The target is an N-acetyltransferase from Bacillota.

Target sequence: MIITTSRWYQDLDVCKQVDNRDKPYDTELLHSMYDYLCAHGDCYYIEYNGVLVGDVSLRDSGEIAIVICKEYQNKHIGRRCVIDMLKLAKEKEMAKVTANIYSFNAQSRRMFLSVGFRQTDEEWYEYAL

Starting minibinder sequence: MLKLIKISTYKEKLDGKTYIDIDITMKEGNTWYWPIIEIEIDKNGKIKIYVHLLKLIKVKDLN

Predicted structure:
């Protein structure tokens, strides 16, 4: 099973961004996370120019989450993946998509704002479909 | 299979550059493909052209 090689969860900066976590993810946590996301929505690996660089998910609730390894951040990959999740959410007839983005994750916040999300709470962003 | 060609223009605040993207959206099974032609225009008008391929692969299908 190749999910144990999701290297972006071994980068402490990424772990902090995604989950406010100061430790890398171990194999058991990764399996549990992917099992949950797949059971309660859609979860995709992101492959960019032949390289796996992260994952993006859309929960049945409309919550989106995206993780991109540090080396591939600032290449507009996240923006494109989020736009694709908005299309998926519209096909599923969702009324809105939400994202929880920690206050220290300015990069992610700027990206979601650039897509057209609006901040609705201290750490919550929304896009009306 | 070809489903949609979309052209978008945006200015990236992080680098101050303008981008023109020609996105070709394709789907095969549960995998989405985006062959992307990207035209980068810097503040001085210098142009670079990139070709990218983005894929979204269902985790369920790979694991």
């Amino acid at each position: 099973m190749i999910i144990t090689t999701s290297r972006w969860y071994q980068d402490l900066d990424v772990c902090k961004q995604v989950d406010n976590r100061d430790k890398p993810y171990d194999t058991e946590l990764l399996h549990s996370m992917y099992d949950y996301l797949c059971a309660h929505g859609d979860c995709y690996y992101i492959e960019y120019n032949g390289v796996l660089v992260g994952d993006v998910s859309l929960r049945d609730s409309g919550e989106i989450a995206i993780v991109i390894c540090k080396e591939y951040q600032n290449k507009h990959i996240g923006r494109r993946c989020v736009i694709d999740m908005l299309k998926l959410a519209k096909e599923k007839e969702m009324a809105k998509v939400t994202a929880n983005i920690y206050s220290f994750n300015a990069q992610s916040r700027r990206m979601f704002l650039s897509v057209g999300f609006r901040q609705t709470d201290e750490e919550w962003y929304e896009y009306a479909l | 299979m070809l489903k949609l060609i979309k052209i978008s223009t945006y200015k990236e605040k992080l680098d101050g550059k303008t981008y023109i993207d020609i996105d070709i959206t394709m789907k095969e099974g549960n995998t989405w493909y985006w062959p992307i032609i990207e035209i980068e225009i810097d503040k001085n008008g210098k142009i670079k052209i990139y070709v990218h391929l983005l894929k979204l692969i269902k985790v369920k299908d790979l694991n």

All structures and binding changes described here are computed predictions, and none has been measured.

Binder Leu14 rests against target Arg110, while binder Leu53 forms backbone hydrogen bonds with target Asn49. In your opinion, do Leu14 to Ile and Leu53 to Tyr together push predicted affinity up or down?

Neither direction, it seems. Ile14 leaves Arg110 and only grazes target His76. Tyr53 keeps the bonds to Asn49, presumably because they need no particular binder side chain. The starting design remains the parent sequence, which changes only when a design improves on it.

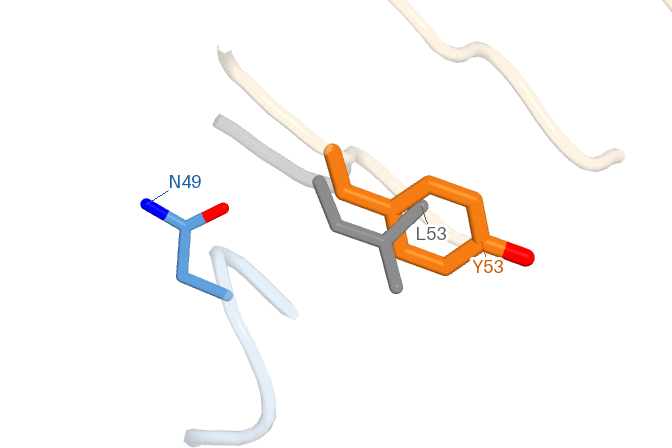
Leu53 to Tyr beside target Asn49, with the old side chain gray, the new one orange and the target blue. Each close-up shows one of several predicted models, with close polar atoms joined by dashes; the text follows the consensus of the predictions, so the two can differ.

Binder Lys55 makes a salt bridge and a backbone bond with target Glu47, and binder Val59 nestles among target Tyr34, Cys38, Cys43, Tyr44 and Tyr45. How would you classify predicted binding after Lys55 to Tyr and Val59 to Tyr: increased, decreased or unchanged?

Decreased. The binder can no longer be placed reliably. Tyrosine may be too large for the valine's pocket, though either mutation could be responsible.

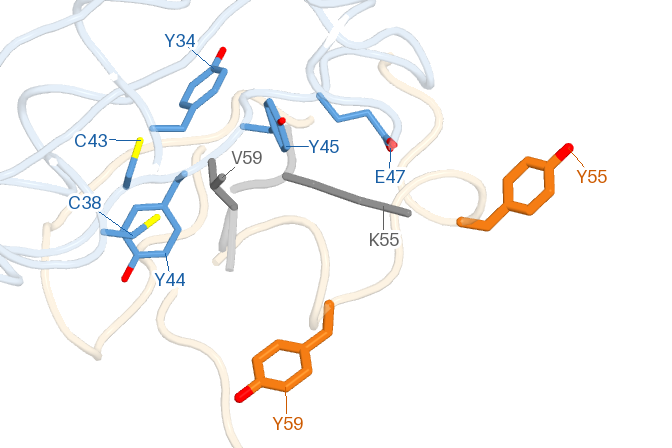
Lys55 to Tyr and Val59 to Tyr, overlaid on the parent pose near target Glu47, Tyr34 and Tyr45.

Binder Lys58 pairs with target Asp42 and lies against target Tyr44. In what direction, if any, would Lys58 to Trp move modelled binding?

Downward, with no dependable bound arrangement. Tryptophan cannot form the salt bridge, so the likely cause is lost charge, added bulk or both.

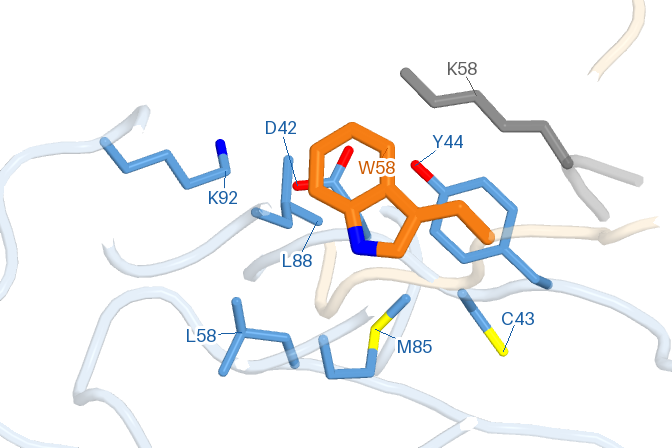
Lys58 to Trp, overlaid on the parent pose near target Asp42, Tyr44 and Leu88.

Binder Tyr10 hydrogen-bonds to target His76 and touches target Arg79, while binder Asp23 pairs with target Arg80. Are Tyr10 to Met and Asp23 to Asn bad news for predicted binding?

No, the news is neutral. Met10 only brushes Arg80, and Asn23 replaces the salt bridge with a hydrogen bond. Neither original side chain appears essential.

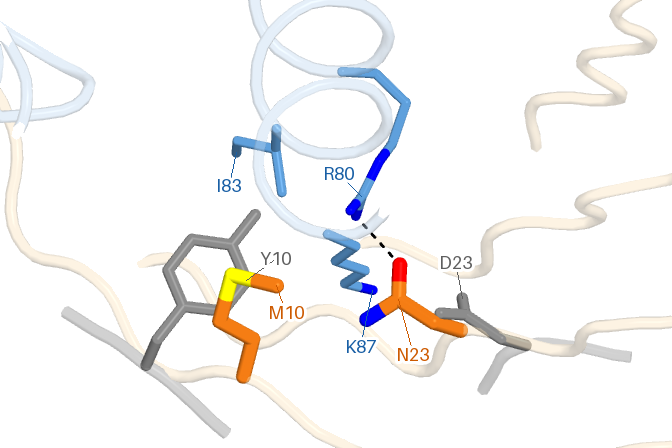
Tyr10 to Met and Asp23 to Asn near target Arg80, Ile83 and Lys87, with the old binder superimposed on the new pose.

Binder His52 hydrogen-bonds to and leans on target Tyr48, as binder Tyr10 does with target His76. Would you expect Tyr10 to Leu and His52 to Gln to push affinity up or down?

Down, in the prediction, and the binder's placement becomes uncertain. The previous design tolerates losing Tyr10, which casts suspicion on His52 to Gln, but leucine at position 10 could also be at fault.

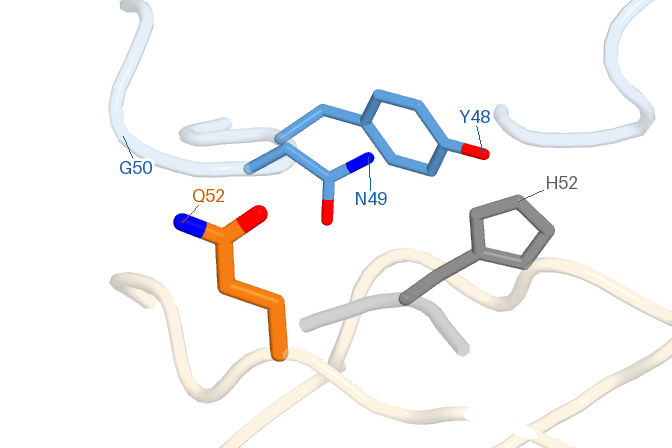
His52 to Gln, overlaid on the parent pose beside target Tyr48, Asn49 and Gly50.

In the parent sequence, Asp23 still bridges to target Arg80. With Asp23 to Glu, is computed binding increased, decreased or unchanged?

Unchanged. The longer acid pairs with target Lys87 instead, but also approaches the negatively charged target Asp84. The gains and costs plausibly cancel.

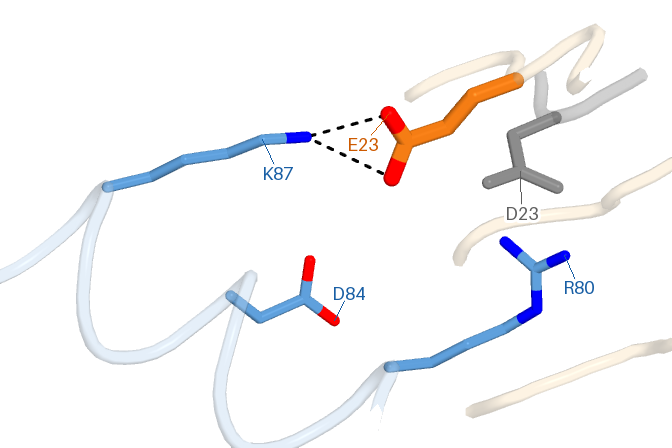
Asp23 to Glu among target Arg80, Asp84 and Lys87.

Binder Asn30, in a loop, grazes target Tyr44, and binder Leu53 bonds through its backbone to target Asn49. Which way, if any, would Asn30 to Met and Leu53 to Ile move predicted binding?

It stays put. Met30 makes no lasting contact and Ile53 preserves the backbone bonds, suggesting that neither side chain contributes much.

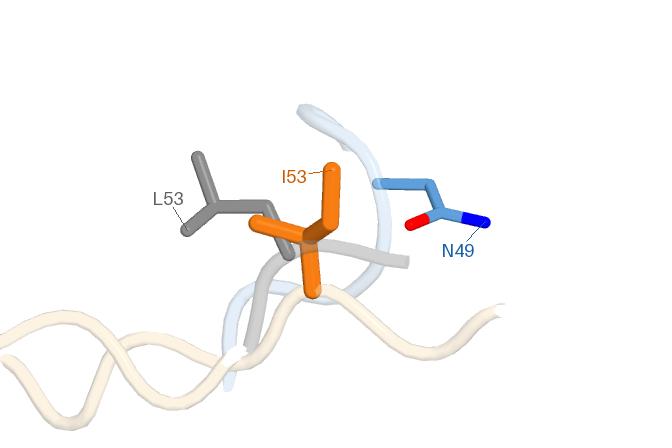
Leu53 to Ile beside target Asn49.

Leu53 to Gln puts a polar side chain on that same binder strand, opposite target Asn49. Is this bad news for modelled binding?

No, it makes little difference. Gln53 retains the bonds to Asn49, as expected of a position that works through its main chain.

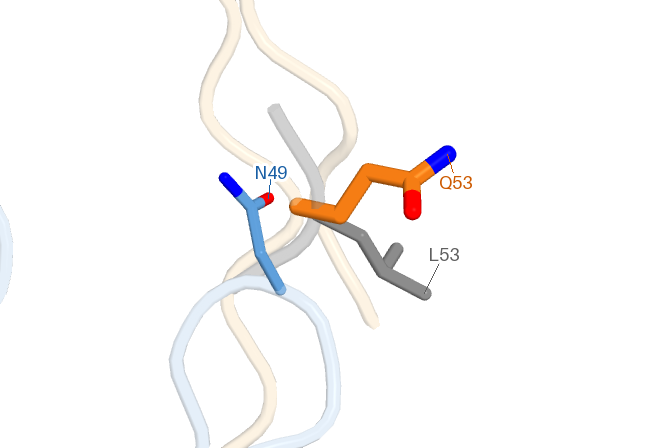
Leu53 to Gln beside target Asn49.

Binder Lys55 meets target Glu47 through backbone pairing, packing and a salt bridge. Do you think Lys55 to Arg sends predicted affinity up or down?

Neither, apparently. Arginine reproduces each interaction, so one long, positive side chain seems to serve as well as the other.

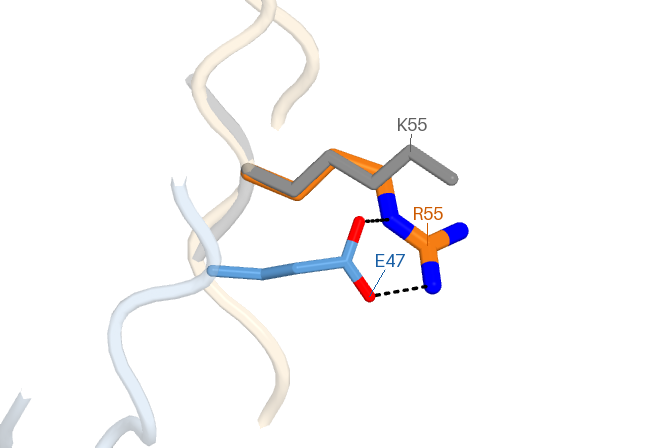
Lys55 to Arg beside target Glu47.

Binder Leu53 pairs with target Asn49, while binder Val59 fills its pocket and bonds to the backbone of target Cys43. Do Leu53 to Tyr and Val59 to Pro leave predicted binding increased, decreased or unchanged?

Unchanged. Tyr53 keeps its pairing. Proline, lacking an amide hydrogen, loses the Cys43 bond and packs only against target Cys38 and Tyr45. A new salt bridge from binder Glu12 to target Arg79 may compensate.

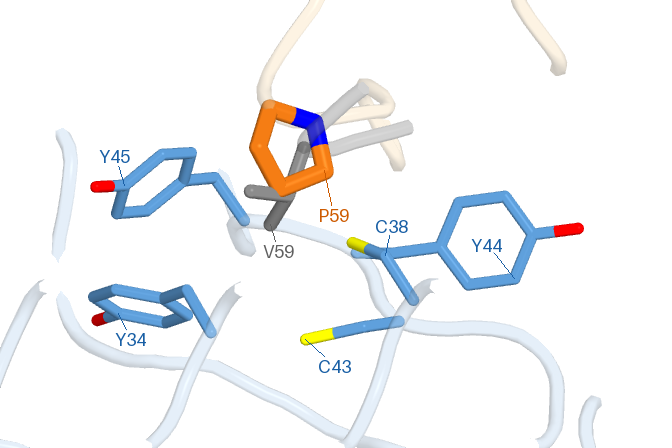
Val59 to Pro among target Tyr34, Cys38, Cys43, Tyr44 and Tyr45.

Target Arg80 pairs with binder Asp23 and lies against binder Ile36. In what direction, if any, would Asp23 to Glu and Ile36 to Val shift computed binding?

No direction; it holds level. Glu23 bridges to target Arg80 and Lys87, perhaps offset by repulsion from target Asp84. The smaller Val36 still reaches Arg80.

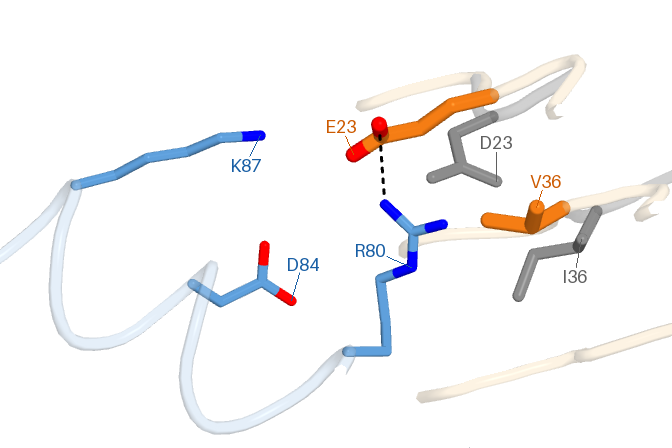
Asp23 to Glu and Ile36 to Val near target Arg80, Asp84 and Lys87.

Binder Pro35 has no persistent target contact, whereas binder Val59 occupies the pocket by target Cys38. Do Pro35 to Val and Val59 to Ile spell trouble for predicted binding?

No, it is about the same. Val35 also makes no lasting contact, and Ile59 keeps the pocket contacts and backbone bond. There seems to be room for a slightly larger side chain, without evident benefit.

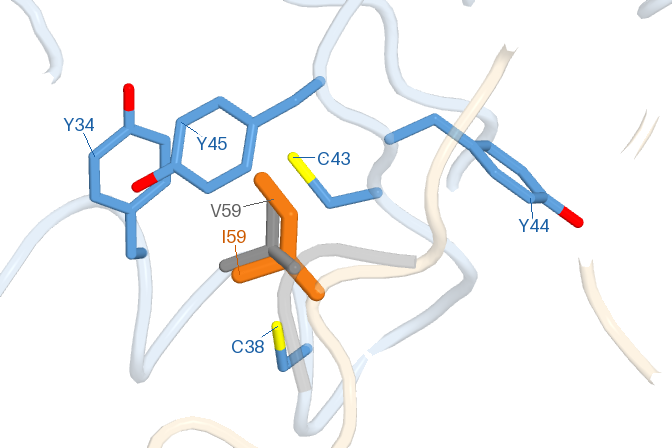
Val59 to Ile among target Tyr34, Cys38, Cys43, Tyr44 and Tyr45.

Binder Lys6 sits near the like charge of target Lys87, and binder Lys60 touches target Cys38. In your view, do Lys6 to Asp and Lys60 to Glu push modelled affinity up or down?

Up, and this becomes the parent sequence. Asp6 forms a salt bridge with Lys87, while Glu60 only skims target Cys38 and Cys43. Binder Thr25, Trp32 and Leu54 gain contacts with target Lys87, Leu88 and Tyr48, respectively. Turning repulsion into attraction is a likely explanation, although neither mutation is tested alone.

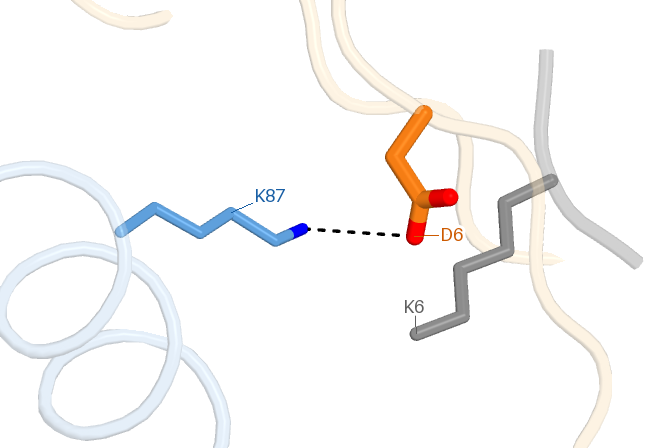
Lys6 to Asp beside target Lys87, with the old binder superimposed on the new pose.

Binder Ile36 rests on target Arg80, and binder Val51 lightly touches target Asn49. After Ile36 to His and Val51 to Glu, would you call predicted binding increased, decreased or unchanged?

Decreased. Both new residues keep those contacts, so the local picture does not explain the drop. Packing lost elsewhere, from binder Trp32 to target Leu88 and binder Lys58 to target Asp42, may contribute.

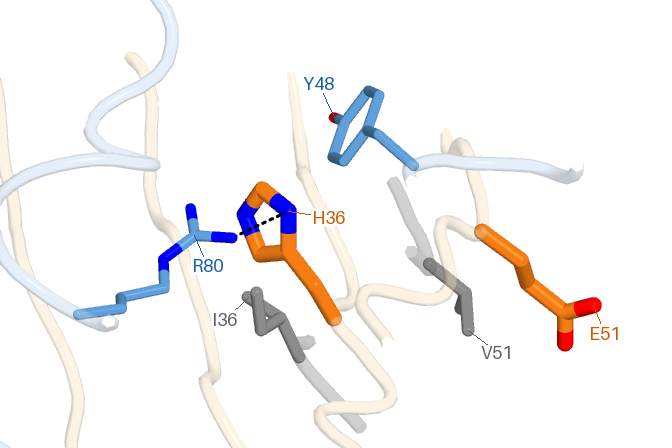
Ile36 to His and Val51 to Glu near target Arg80 and Tyr48.

Binder Leu53 still pairs with target Asn49, and binder Val59 still fills its pocket. Which way, if any, would Leu53 to Tyr with Val59 to Ile move modelled binding?

Downward, although each mutation appears in an earlier neutral design. Their own contacts persist, leaving the cause unclear. Binder Trp32 loses target Leu88, binder Lys55 loses its salt bridge, and binder Leu62 shifts from target Tyr45 to target His31 and Tyr34. Tolerance may depend on the surrounding sequence.

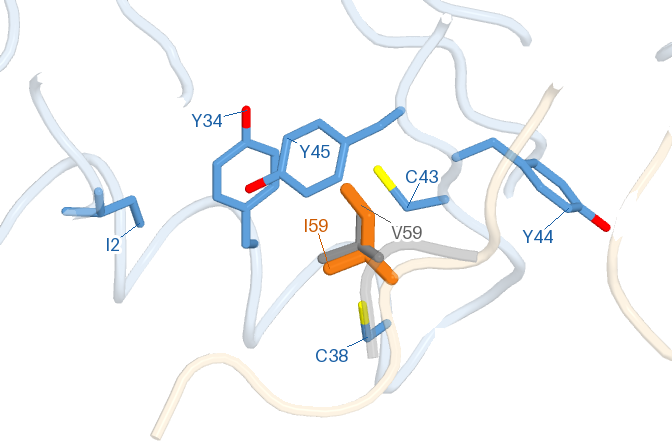
Val59 to Ile near target Ile2, Tyr34, Cys38 and Tyr45.

Binder Asp21 makes a salt bridge with target Arg80. Frankly, is Asp21 to Tyr bad news for predicted binding?

No, good news: predicted binding rises, and Tyr21 joins the parent sequence. The ring only brushes target His76 and Arg80, while binder Tyr10 gains a hydrogen bond to Arg80 and binder Thr25 loses its bond to target Lys87. The old bridge may be dispensable with binder Asp23 nearby, though the contacts do not fully explain the gain.

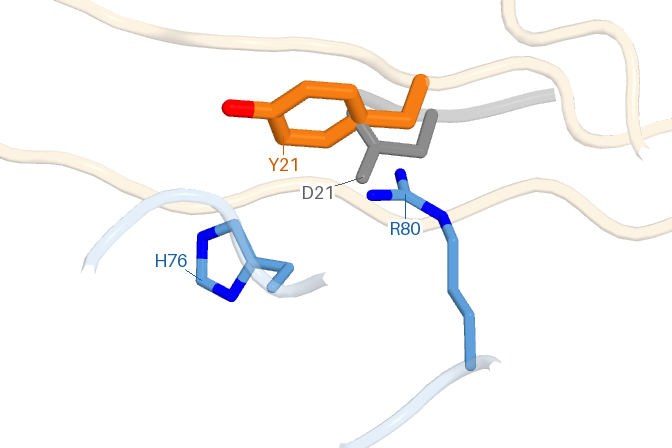
Asp21 to Tyr beside target His76 and Arg80.

Binder Trp34 lies across target Arg80, Ile83 and Asp84, and binder Leu62 touches target Tyr45. Would you say Trp34 to Met and Leu62 to Val push computed affinity up or down?

Up, and both enter the parent sequence. Met34 packs only against Asp84, and Val62 keeps Tyr45. Binder Asp6 and Asp23 now pack against target Lys87 and Arg80, respectively. Smaller side chains may let the binder settle against this helix, but the credit belongs to the pair.

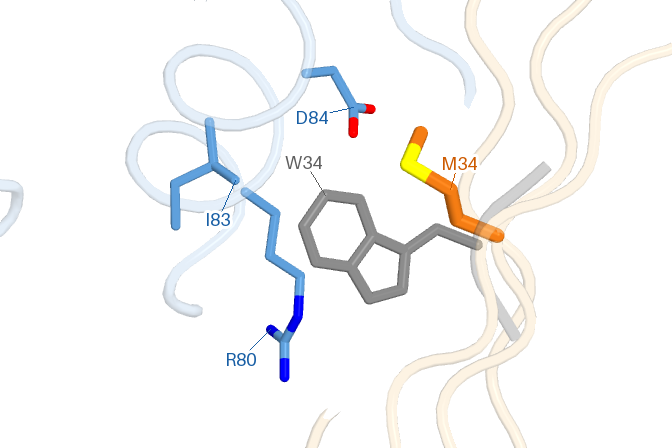
Trp34 to Met beside target Arg80, Ile83 and Asp84.

Binder Asn63 hydrogen-bonds to and rests against target Tyr45. With Asn63 to Tyr, is predicted binding increased, decreased or unchanged?

Decreased. Tyr63 leaves Tyr45, hydrogen-bonding to target His31 and Asp35 and touching target Tyr34. Distant contacts also rearrange: binder Ile24 and Thr25 gain bonds to target Arg80, while binder Ile36 loses Arg80 and binder His52 loses its bond to target Asn49. The new contacts may come at the expense of the overall fit.

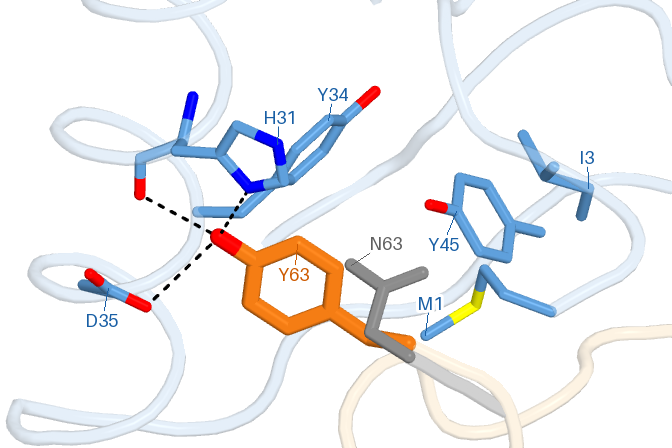
Asn63 to Tyr near target His31, Tyr34, Asp35 and Tyr45.

The best design carries Lys6 to Asp, Asp21 to Tyr, Trp34 to Met, Lys60 to Glu and Leu62 to Val. It is predicted to bind far better than the start, with a confidently modelled interface.

Its sequence: MLKLIDISTYKEKLDGKTYIYIDITMKEGNTWYMPIIEIEIDKNGKIKIYVHLLKLIKVEDVN

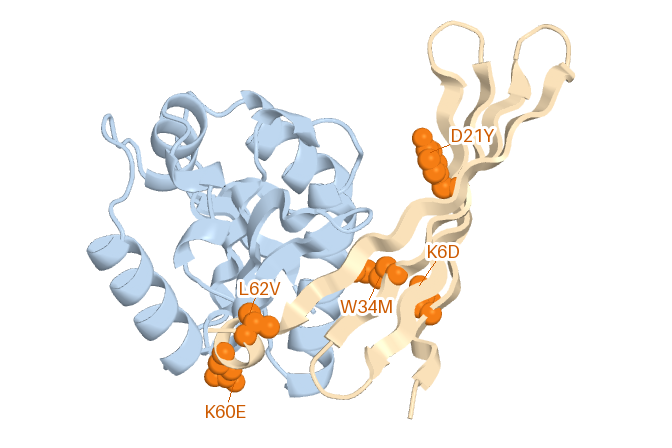
The final complex, with the target pale blue, the binder pale orange and side chains that differ from the start as orange spheres.

The predictions favor a binder strand that extends the target's sheet, with the backbones of binder positions 53, 55, 57 and 59 bonded to target Asn49, Glu47, Tyr45 and Cys43. Along this stretch they support histidine at 52, hydrophobic residues at 54 and 56, a compact nonpolar residue at 59, and positive charges at 55 and 58 facing target Glu47 and Asp42. In the binder's tail, Val62 and Asn63 suit target Tyr45.

Around the target helix bearing Arg80 and Lys87, the favored binder has an acid at 6, an acid or amide at 23, tyrosine at 21, and packing from Trp32, Met34 and Ile36. The predictions argue against positive charge facing Lys87, tryptophan at 58 and tyrosine at 63. They also disfavor, as pairs, binder Tyr55 with Tyr59, Leu10 with Gln52, His36 with Glu51, and Tyr53 with Ile59.